The target is 30S ribosomal protein S11 from Chlamydomonadales.

Target sequence: MRRVVTEGRRAPGTALQEGIVHIQNTFNNIFITLTDKTGGIKAYTSAGIVGFRGSRKSQPLAAERAAEELAKRALNLGYGKVEVRLKGPGSNKQYAVASLAASGLTVTALADVTPTPYNGCRPPKRRRV

Starting binder sequence: DHYYYYYIAGVANIAILAVRRKLRRPGLSPETRRRAIRQEIQFIEIARRAEERAEEERRREHQ

In silico complex, binder last:
């Protein structure tokens, strides 16, 4: 009897999708975007979208709420595993990561992809060696 | 560089604390609890690997 027919395992209906969550922080806002592996945007939120205004958009709570909302949308779209990519200055990115983790998404990788040196040490020491 | 990897470990450690705080809440469903435990383990591994990468990079810089 061949009840274990592997061709019955359908990729589009059976597996949690893998995506990439992009957390971009600026001085006065945070943007969180879900994309697929090819870069196609699937969901988007920000501190403003979740109801924060003015200087409150830079509060840790704003980052946490934006991340929570993005996670809910991601789960509704069938995304269960995400890589997280951080961009921009400041510490609110880490609060967004913590909120994503607490909201039920599985974070498989973590990287900071900020293209400028304003968020880290850039000593001209020996790291080029 | 090694500073980058220590930064990544720090972010992972903040996430670990948040997951542990959630695990202390009463009334979590068994499924939610199991998922949170797996997430805690994942971040611990991320932090460990980042610290290893940082130390490896630091040694290379000092040769």
């Amino acid at each position: 009897m061949r009840r274990v027919v592997t061709e019955g395992r359908r990729a589009p209906g059976t597996a949690l999708q893998e995506g990439i969550v992009h957390i971009q922080n600026t001085f006065n806002n945070i943007f969180i975007t879900l994309t697929d592996k090819t870069g196609g945007i699937k969901a988007y939120t920000s501190a403003g979208i979740v109801g924060f205004r003015g200087s409150r958009k830079s509060q840790p709570l704003a980052a946490e709420r934006a991340a929570e909302e993005l996670a809910k949308r991601a789960l509704n779209l069938g995304y269960g595993k995400v890589e997280v990519r951080l961009k921009g200055p400041g510490s609110n990115k880490q609060y967004a990561v913590a909120s994503l983790a607490a909201s039920g998404l599985t974070v498989t990788a973590l990287a900071d992809v900020t293209p400028t040196p304003y968020n880290g040490c850039r000593p001209p020491k020996r790291r080029r060696v | 560089d090694h500073y980058y990897y220590y930064y990544i470990a720090g972010v992972a450690n903040i996430a670990i604390l948040a997951v542990r705080r959630k695990l202390r809440r009463p009334g979590l469903s068994p499924e939610t609890r199991r998922r949170a435990i797996r997430q805690e383990i994942q971040f611990i591994e991320i932090a460990r690997r980042a610290e290893e990468r940082a130390e490896e990079e630091r040694r290379r810089e000092h040769q």

All structures and binding effects described here are computed, not measured.

## Mutant 1: Y4→M

Problem: The template, meaning the best design so far, begins as the starting binder. In its first helix, Y4 rests against target D112 and hydrogen-bonds to that residue's backbone. What does Y4→M do?

Solution: The edit is predicted to weaken binding, and no reliable bound arrangement emerges. Methionine lacks tyrosine's hydroxyl, so losing the hydrogen bond is a plausible cause. The template stays.

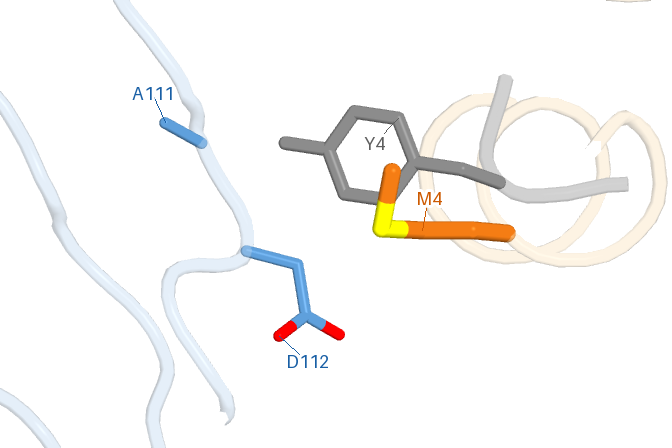
Y4→M near target A111 and D112, with the old side chain in gray, the new one in orange and target residues in blue. Here and below, any dashes link polar atoms that lie close in one sampled model; the text counts only contacts that most of the models share.

## Mutant 2: I14→W and K22→L

Problem: In the first helix, binder I14 touches target Q94, and binder K22 hydrogen-bonds to the backbone of target A102. How do I14→W and K22→L fare together?

Solution: Predicted binding is about the same, so neither edit is kept. The binder shifts, W14 reaches target Q94 and Y95, and L22 touches A102 without the hydrogen bond. The effects could be small or could cancel.

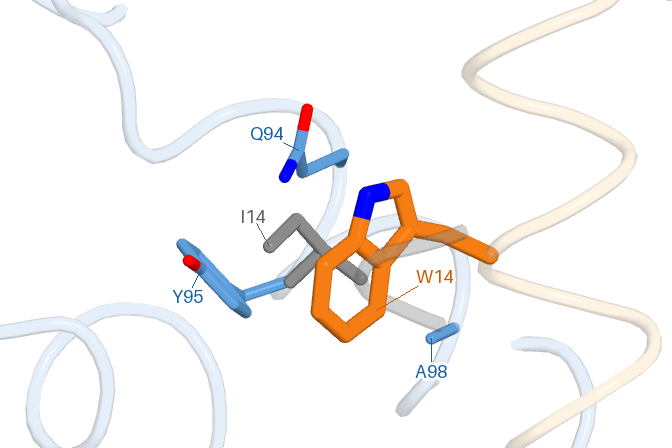
I14→W beside target Q94, Y95 and A98.

## Mutant 3: V19→H and E61→Y

Problem: Binder V19 lies against target A101, while E61, in the binder's second helix, has no lasting target contact. What follows from V19→H with E61→Y?

Solution: The calculation disfavors the pair and cannot place the binder with confidence. A polar ring may fit poorly against alanine's methyl group, though E61→Y cannot be excluded as a cause. Both edits are dropped.

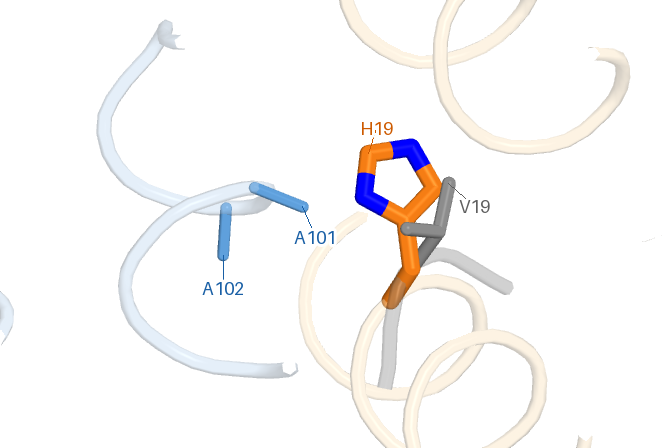
V19→H near target A101 and A102.

## Mutant 4: I14→F and I46→M

Problem: Binder I14 contacts Q94 in a target helix. Binder I46, in the second helix, only grazes target V107, T108, A109 and L110. What happens with I14→F and I46→M?

Solution: This mutant is predicted to strengthen binding greatly and becomes the template. F14 covers target Q94, Y95 and A98, and M46 settles against the whole V107 to L110 stretch. As the binder shifts, its I8 and V11 lose target L110, and its V19 loses target A101. A broad ring and a longer, flexible chain probably fill space that the isoleucines leave open, but their shares cannot be separated.

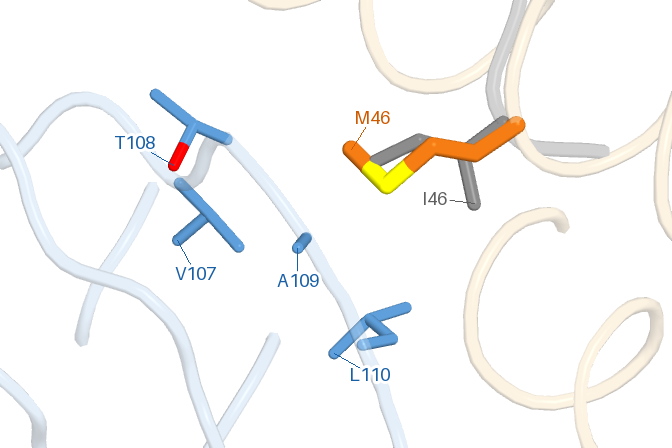
I46→M alongside target V107, T108, A109 and L110.

## Mutant 5: A12→W and M46→I

Problem: Binder A12 sits at the edge of contact with target L110, and binder M46 lies along target V107 to L110. What is the effect of A12→W with M46→I?

Solution: Binding is predicted to weaken sharply, and the binder's placement becomes uncertain. Tryptophan may be too large for position 12, and isoleucine probably gives up methionine's reach. The template is unchanged.

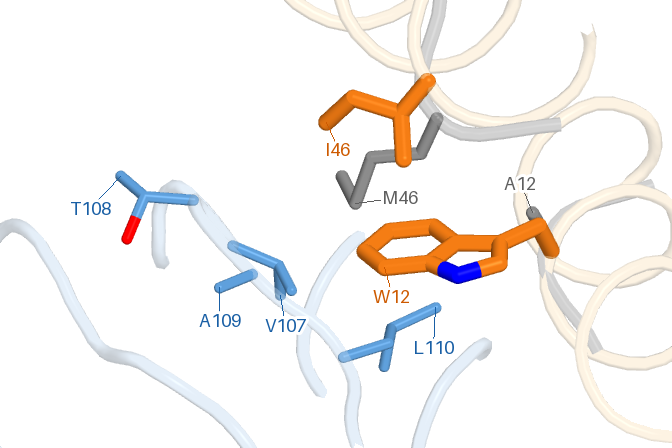
M46→I with A12→W, laid onto the template's pose near target V107 to L110.

## Mutant 6: F14→Y and F43→H

Problem: Binder F14 meets target Q94, Y95 and A98. From the second helix, binder F43 meets target V97, A101 and V107. How does F14→Y with F43→H compare?

Solution: The pair is strongly disfavored by the calculation and is discarded. Y14 loses target A98, while H43 loses V97 but gains a hydrogen bond to the V107 backbone. Binder I8 and V11 regain target L110, and binder K22 stops resting on target A102. Both edits add polarity near nonpolar side chains, which may cost more than the new bond returns.

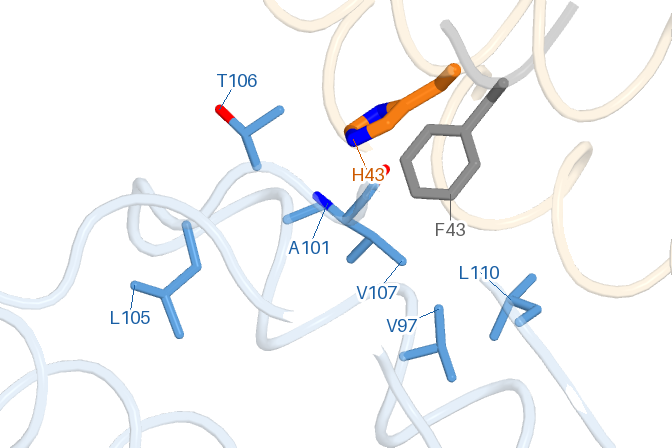
F43→H among target V97, A101, V107 and L110.

## Mutant 7: V11→A

Problem: Binder V11, in the first helix, nestles among target L86, Q94 and V97. What does V11→A change?

Solution: This single edit is predicted to impair binding severely, leaving no dependable model of the complex. Alanine is probably too short to fill this largely hydrophobic pocket. V11 stays.

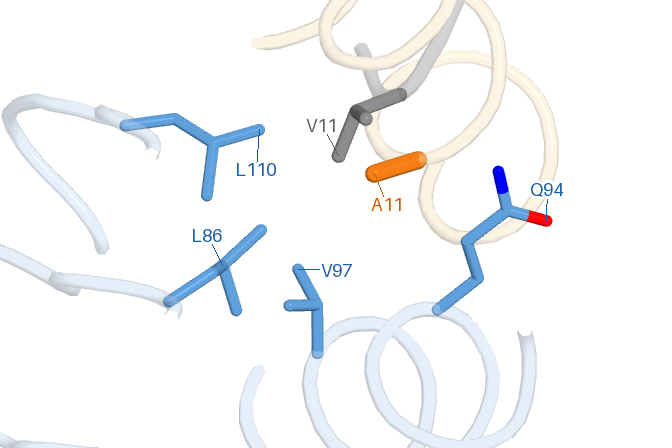
V11→A among target L86, Q94, V97 and L110.

## Mutant 8: F43→M

Problem: Binder F43 presses against target V97, A101 and V107. What is the result of F43→M?

Solution: The calculation strongly favors the edit, which joins the template. M43 keeps only target V107, while binder V19 recovers its contact with target A101. These contacts alone do not explain so large a gain. Perhaps a flexible, still nonpolar chain lets the helices seat more comfortably than a rigid ring does.

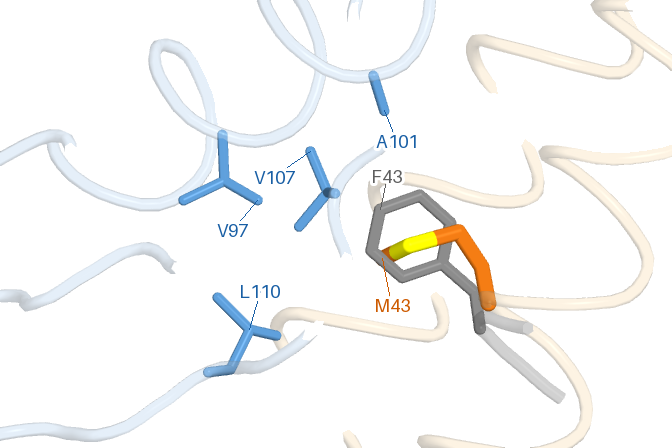
F43→M near target V97, A101, V107 and L110.

## Mutant 9: A12→K and A18→I

Problem: Two first-helix alanines face the target: binder A12 brushes target L110, and binder A18 rests on target A98. What do A12→K and A18→I do?

Solution: Together they are predicted to weaken binding greatly, and no trustworthy placement is found. Either larger side chain could hold the helix away from the target, and lysine also puts a charge near a leucine. Both alanines remain.

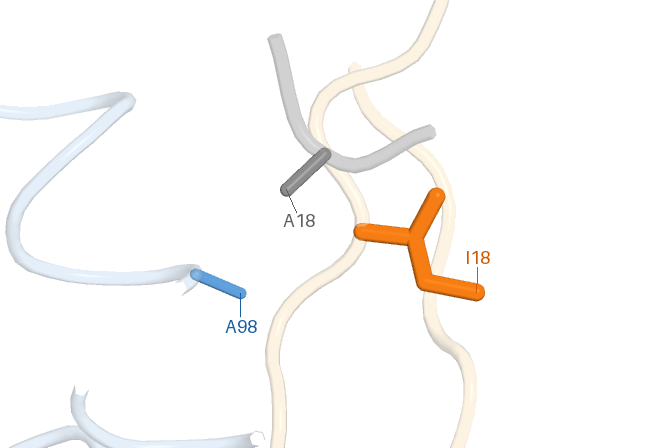
A18→I laid onto the template's pose beside target A98.

## Mutant 10: V11→I

Problem: In the current template, binder V11 contacts target L86, Q94, V97 and L110. How does V11→I fare?

Solution: The calculation finds little difference, and the template keeps valine. I11 holds target Q94, V97 and L110 but loses L86. Either branched hydrophobic residue seems to supply the bulk that alanine lacks.

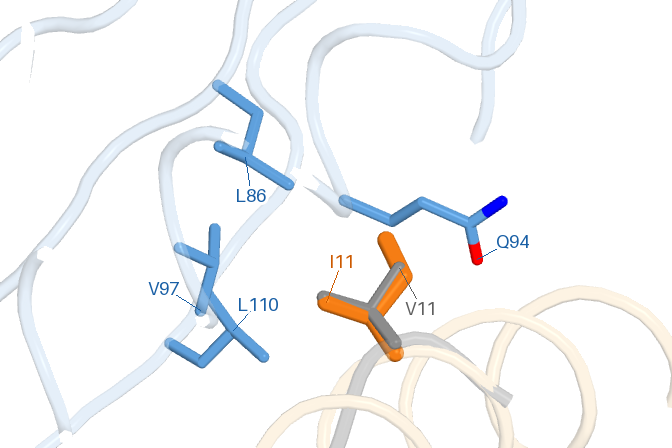
V11→I among target L86, Q94, V97 and L110.

## Mutant 11: K22→L

Problem: Binder K22 leans on target A102 and hydrogen-bonds to its backbone. What happens with K22→L alone?

Solution: Predicted binding is essentially unchanged, so K22 stays. L22 still touches target A102 but cannot form the hydrogen bond. That bond may be worth little, or nonpolar contact may make up for it.

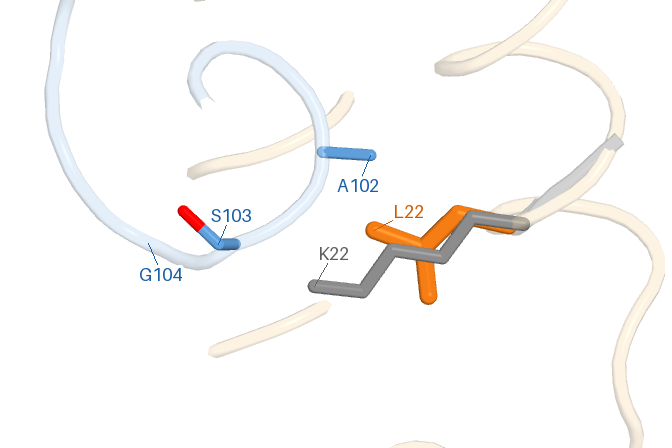
K22→L near target A102, S103 and G104.

## Mutant 12: Y7→F and M46→H

Problem: Binder Y7, in the first helix, hydrogen-bonds to target K93 and D112 and lies against D112. Binder M46 contacts target V107 to L110, plus V129. What comes of Y7→F with M46→H?

Solution: The mutant is predicted to impair binding heavily and yields no convincing bound structure. Phenylalanine lacks the hydroxyl for those bonds, and histidine sets a polar ring against a mostly nonpolar stretch. Either could be responsible, and neither is kept.

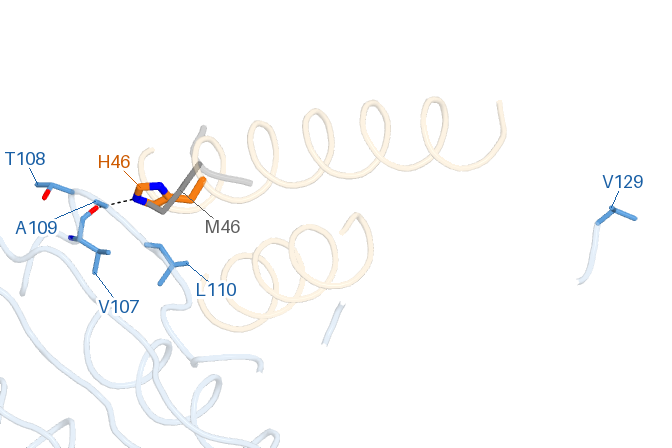
M46→H beside target V107 to L110 and V129.

## Mutant 13: Y4→R and G10→E

Problem: Binder Y4 touches target D112 and R127 and hydrogen-bonds to the backbone of each. Binder G10 only skims target Q94. What is the effect of Y4→R with G10→E?

Solution: The calculation has no real preference, so the template stands. R4 rests on target D112 and hydrogen-bonds to T116 and the backbones of D112 and T114, while E10 remains marginal. The binder shifts: its Y7 touches target K93 but loses the bond to D112, and its I8 reaches D112. Unlike methionine, arginine donates hydrogen bonds, which may let it stand in for tyrosine.

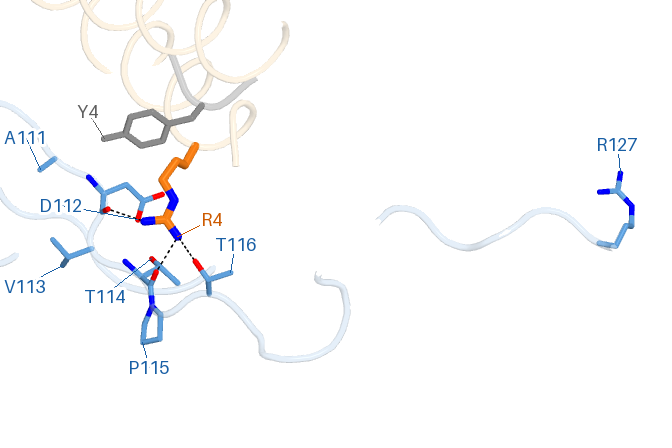
Y4→R near target D112, T114, T116 and R127.

## Mutant 14: A12→L and A18→G

Problem: Binder A12 has only a glancing contact with target L110, and binder A18 sits against target A98. How do A12→L and A18→G fare?

Solution: A large loss of binding is predicted, and both edits are dropped. L12 engages target L110, but G18 leaves A98 and only skims A102. In the shifted complex, binder A15 meets target V97, and binder M43 trades target V107 for A101. Leucine may push the helix out of place, while glycine removes a methyl contact and tends to destabilize helices.

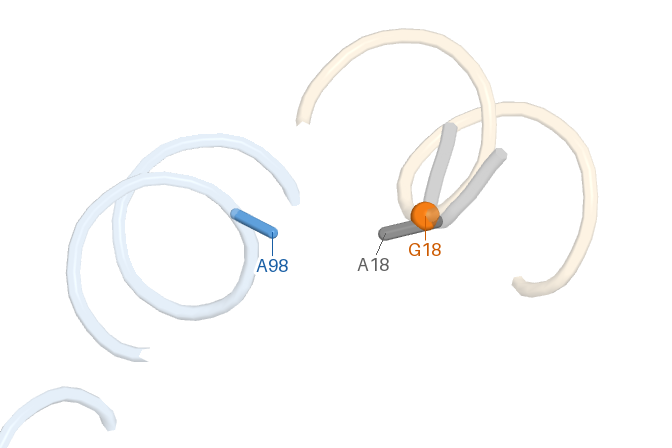
A18→G beside target A98.

## Mutant 15: Q42→E

Problem: Binder Q42, in the second helix, makes only faint contact with target T106, V107 and T108. What does Q42→E do?

Solution: The edit is neutral in the calculation and is not kept. E42 is just as loosely engaged with the same residues, so its charge probably has little to act on.

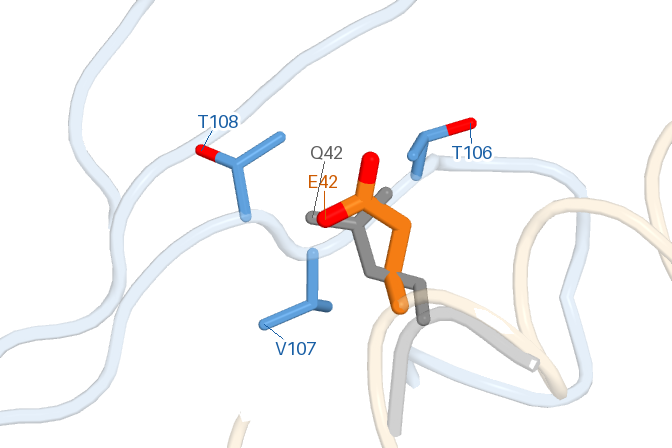
Q42→E near target T106, V107 and T108.

## Mutant 16: V11→I and Q42→I

Problem: Binder V11 contacts target L86, Q94, V97 and L110, and binder Q42 hovers by target T106 to T108. What results from V11→I with Q42→I?

Solution: The pair is predicted to improve binding and becomes the template. The binder shifts, I11 keeps target Q94 and V97, and I42 meets T6 in the target's N-terminal loop. Binder Y4 and Y5 now touch target R2, with Y4 hydrogen-bonding to its backbone. Since V11→I alone is neutral on the same template, the gain likely comes from Q42→I or the combination, perhaps by engaging that loop.

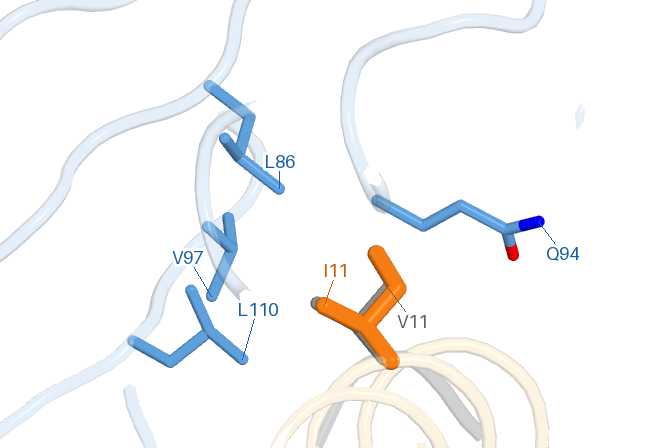
V11→I among target L86, Q94, V97 and L110, with the old binder laid onto the new pose.

## Mutant 17: F14→K and K22→R

Problem: Binder F14 spans target Q94, Y95 and A98, and binder K22 touches target A102 and hydrogen-bonds to its backbone. What happens with F14→K and K22→R?

Solution: The calculation disfavors this mutant, so the template holds. K14 retains only target Q94, R22 scarcely reaches A102, and binder Y4 and Y5 lose target R2. Since position 22 tolerates leucine, the lost ring at 14 is the likelier cause, though the edits are not separated.

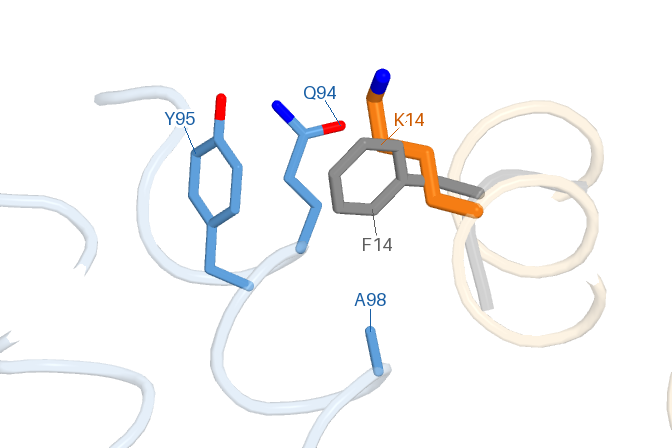
F14→K beside target Q94, Y95 and A98.

## What the predictions favor

The best design is mutant 16, which carries V11→I, I14→F, Q42→I, F43→M and I46→M. It is predicted to bind far better than the start, with a confidently modelled interface.

Final binder sequence: DHYYYYYIAGIANFAILAVRRKLRRPGLSPETRRRAIRQEIIMIEMARRAEERAEEERRREHQ

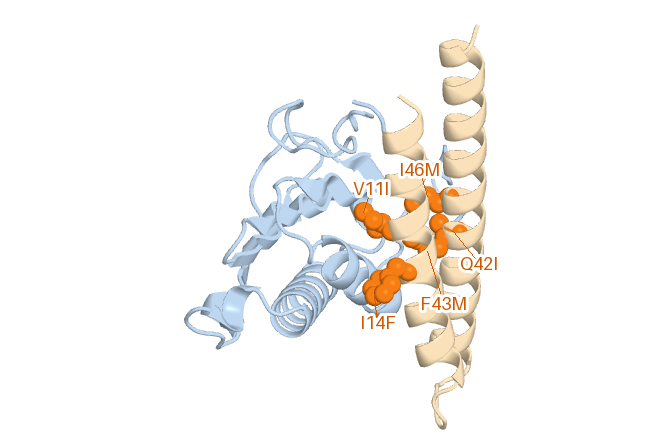
The whole final complex, with the target in pale blue, the binder in pale orange and side chains that differ from the start as orange spheres.

The predictions favor a mostly nonpolar core. In the binder's first helix, that means valine or isoleucine at 11 against target Q94 and V97, and phenylalanine at 14 across target Q94, Y95 and A98. In the second helix, they favor methionine at 43 and at 46, the latter along target T108 to L110. Isoleucine at 42, together with I11, is favored and reaches target T6.

Near target D112, hydrogen-bonding side chains appear to suit the binder: tyrosine or arginine at 4 and tyrosine at 7. Binder position 22 accepts lysine or leucine.

The clearest edits to avoid are alanine at binder position 11 and methionine at 4, each disfavored on its own. Evidence from paired edits is less certain, but it argues for keeping the alanines at 12 and 18, and against histidine at 19, 43 or 46, tyrosine or lysine at 14, and phenylalanine at 7.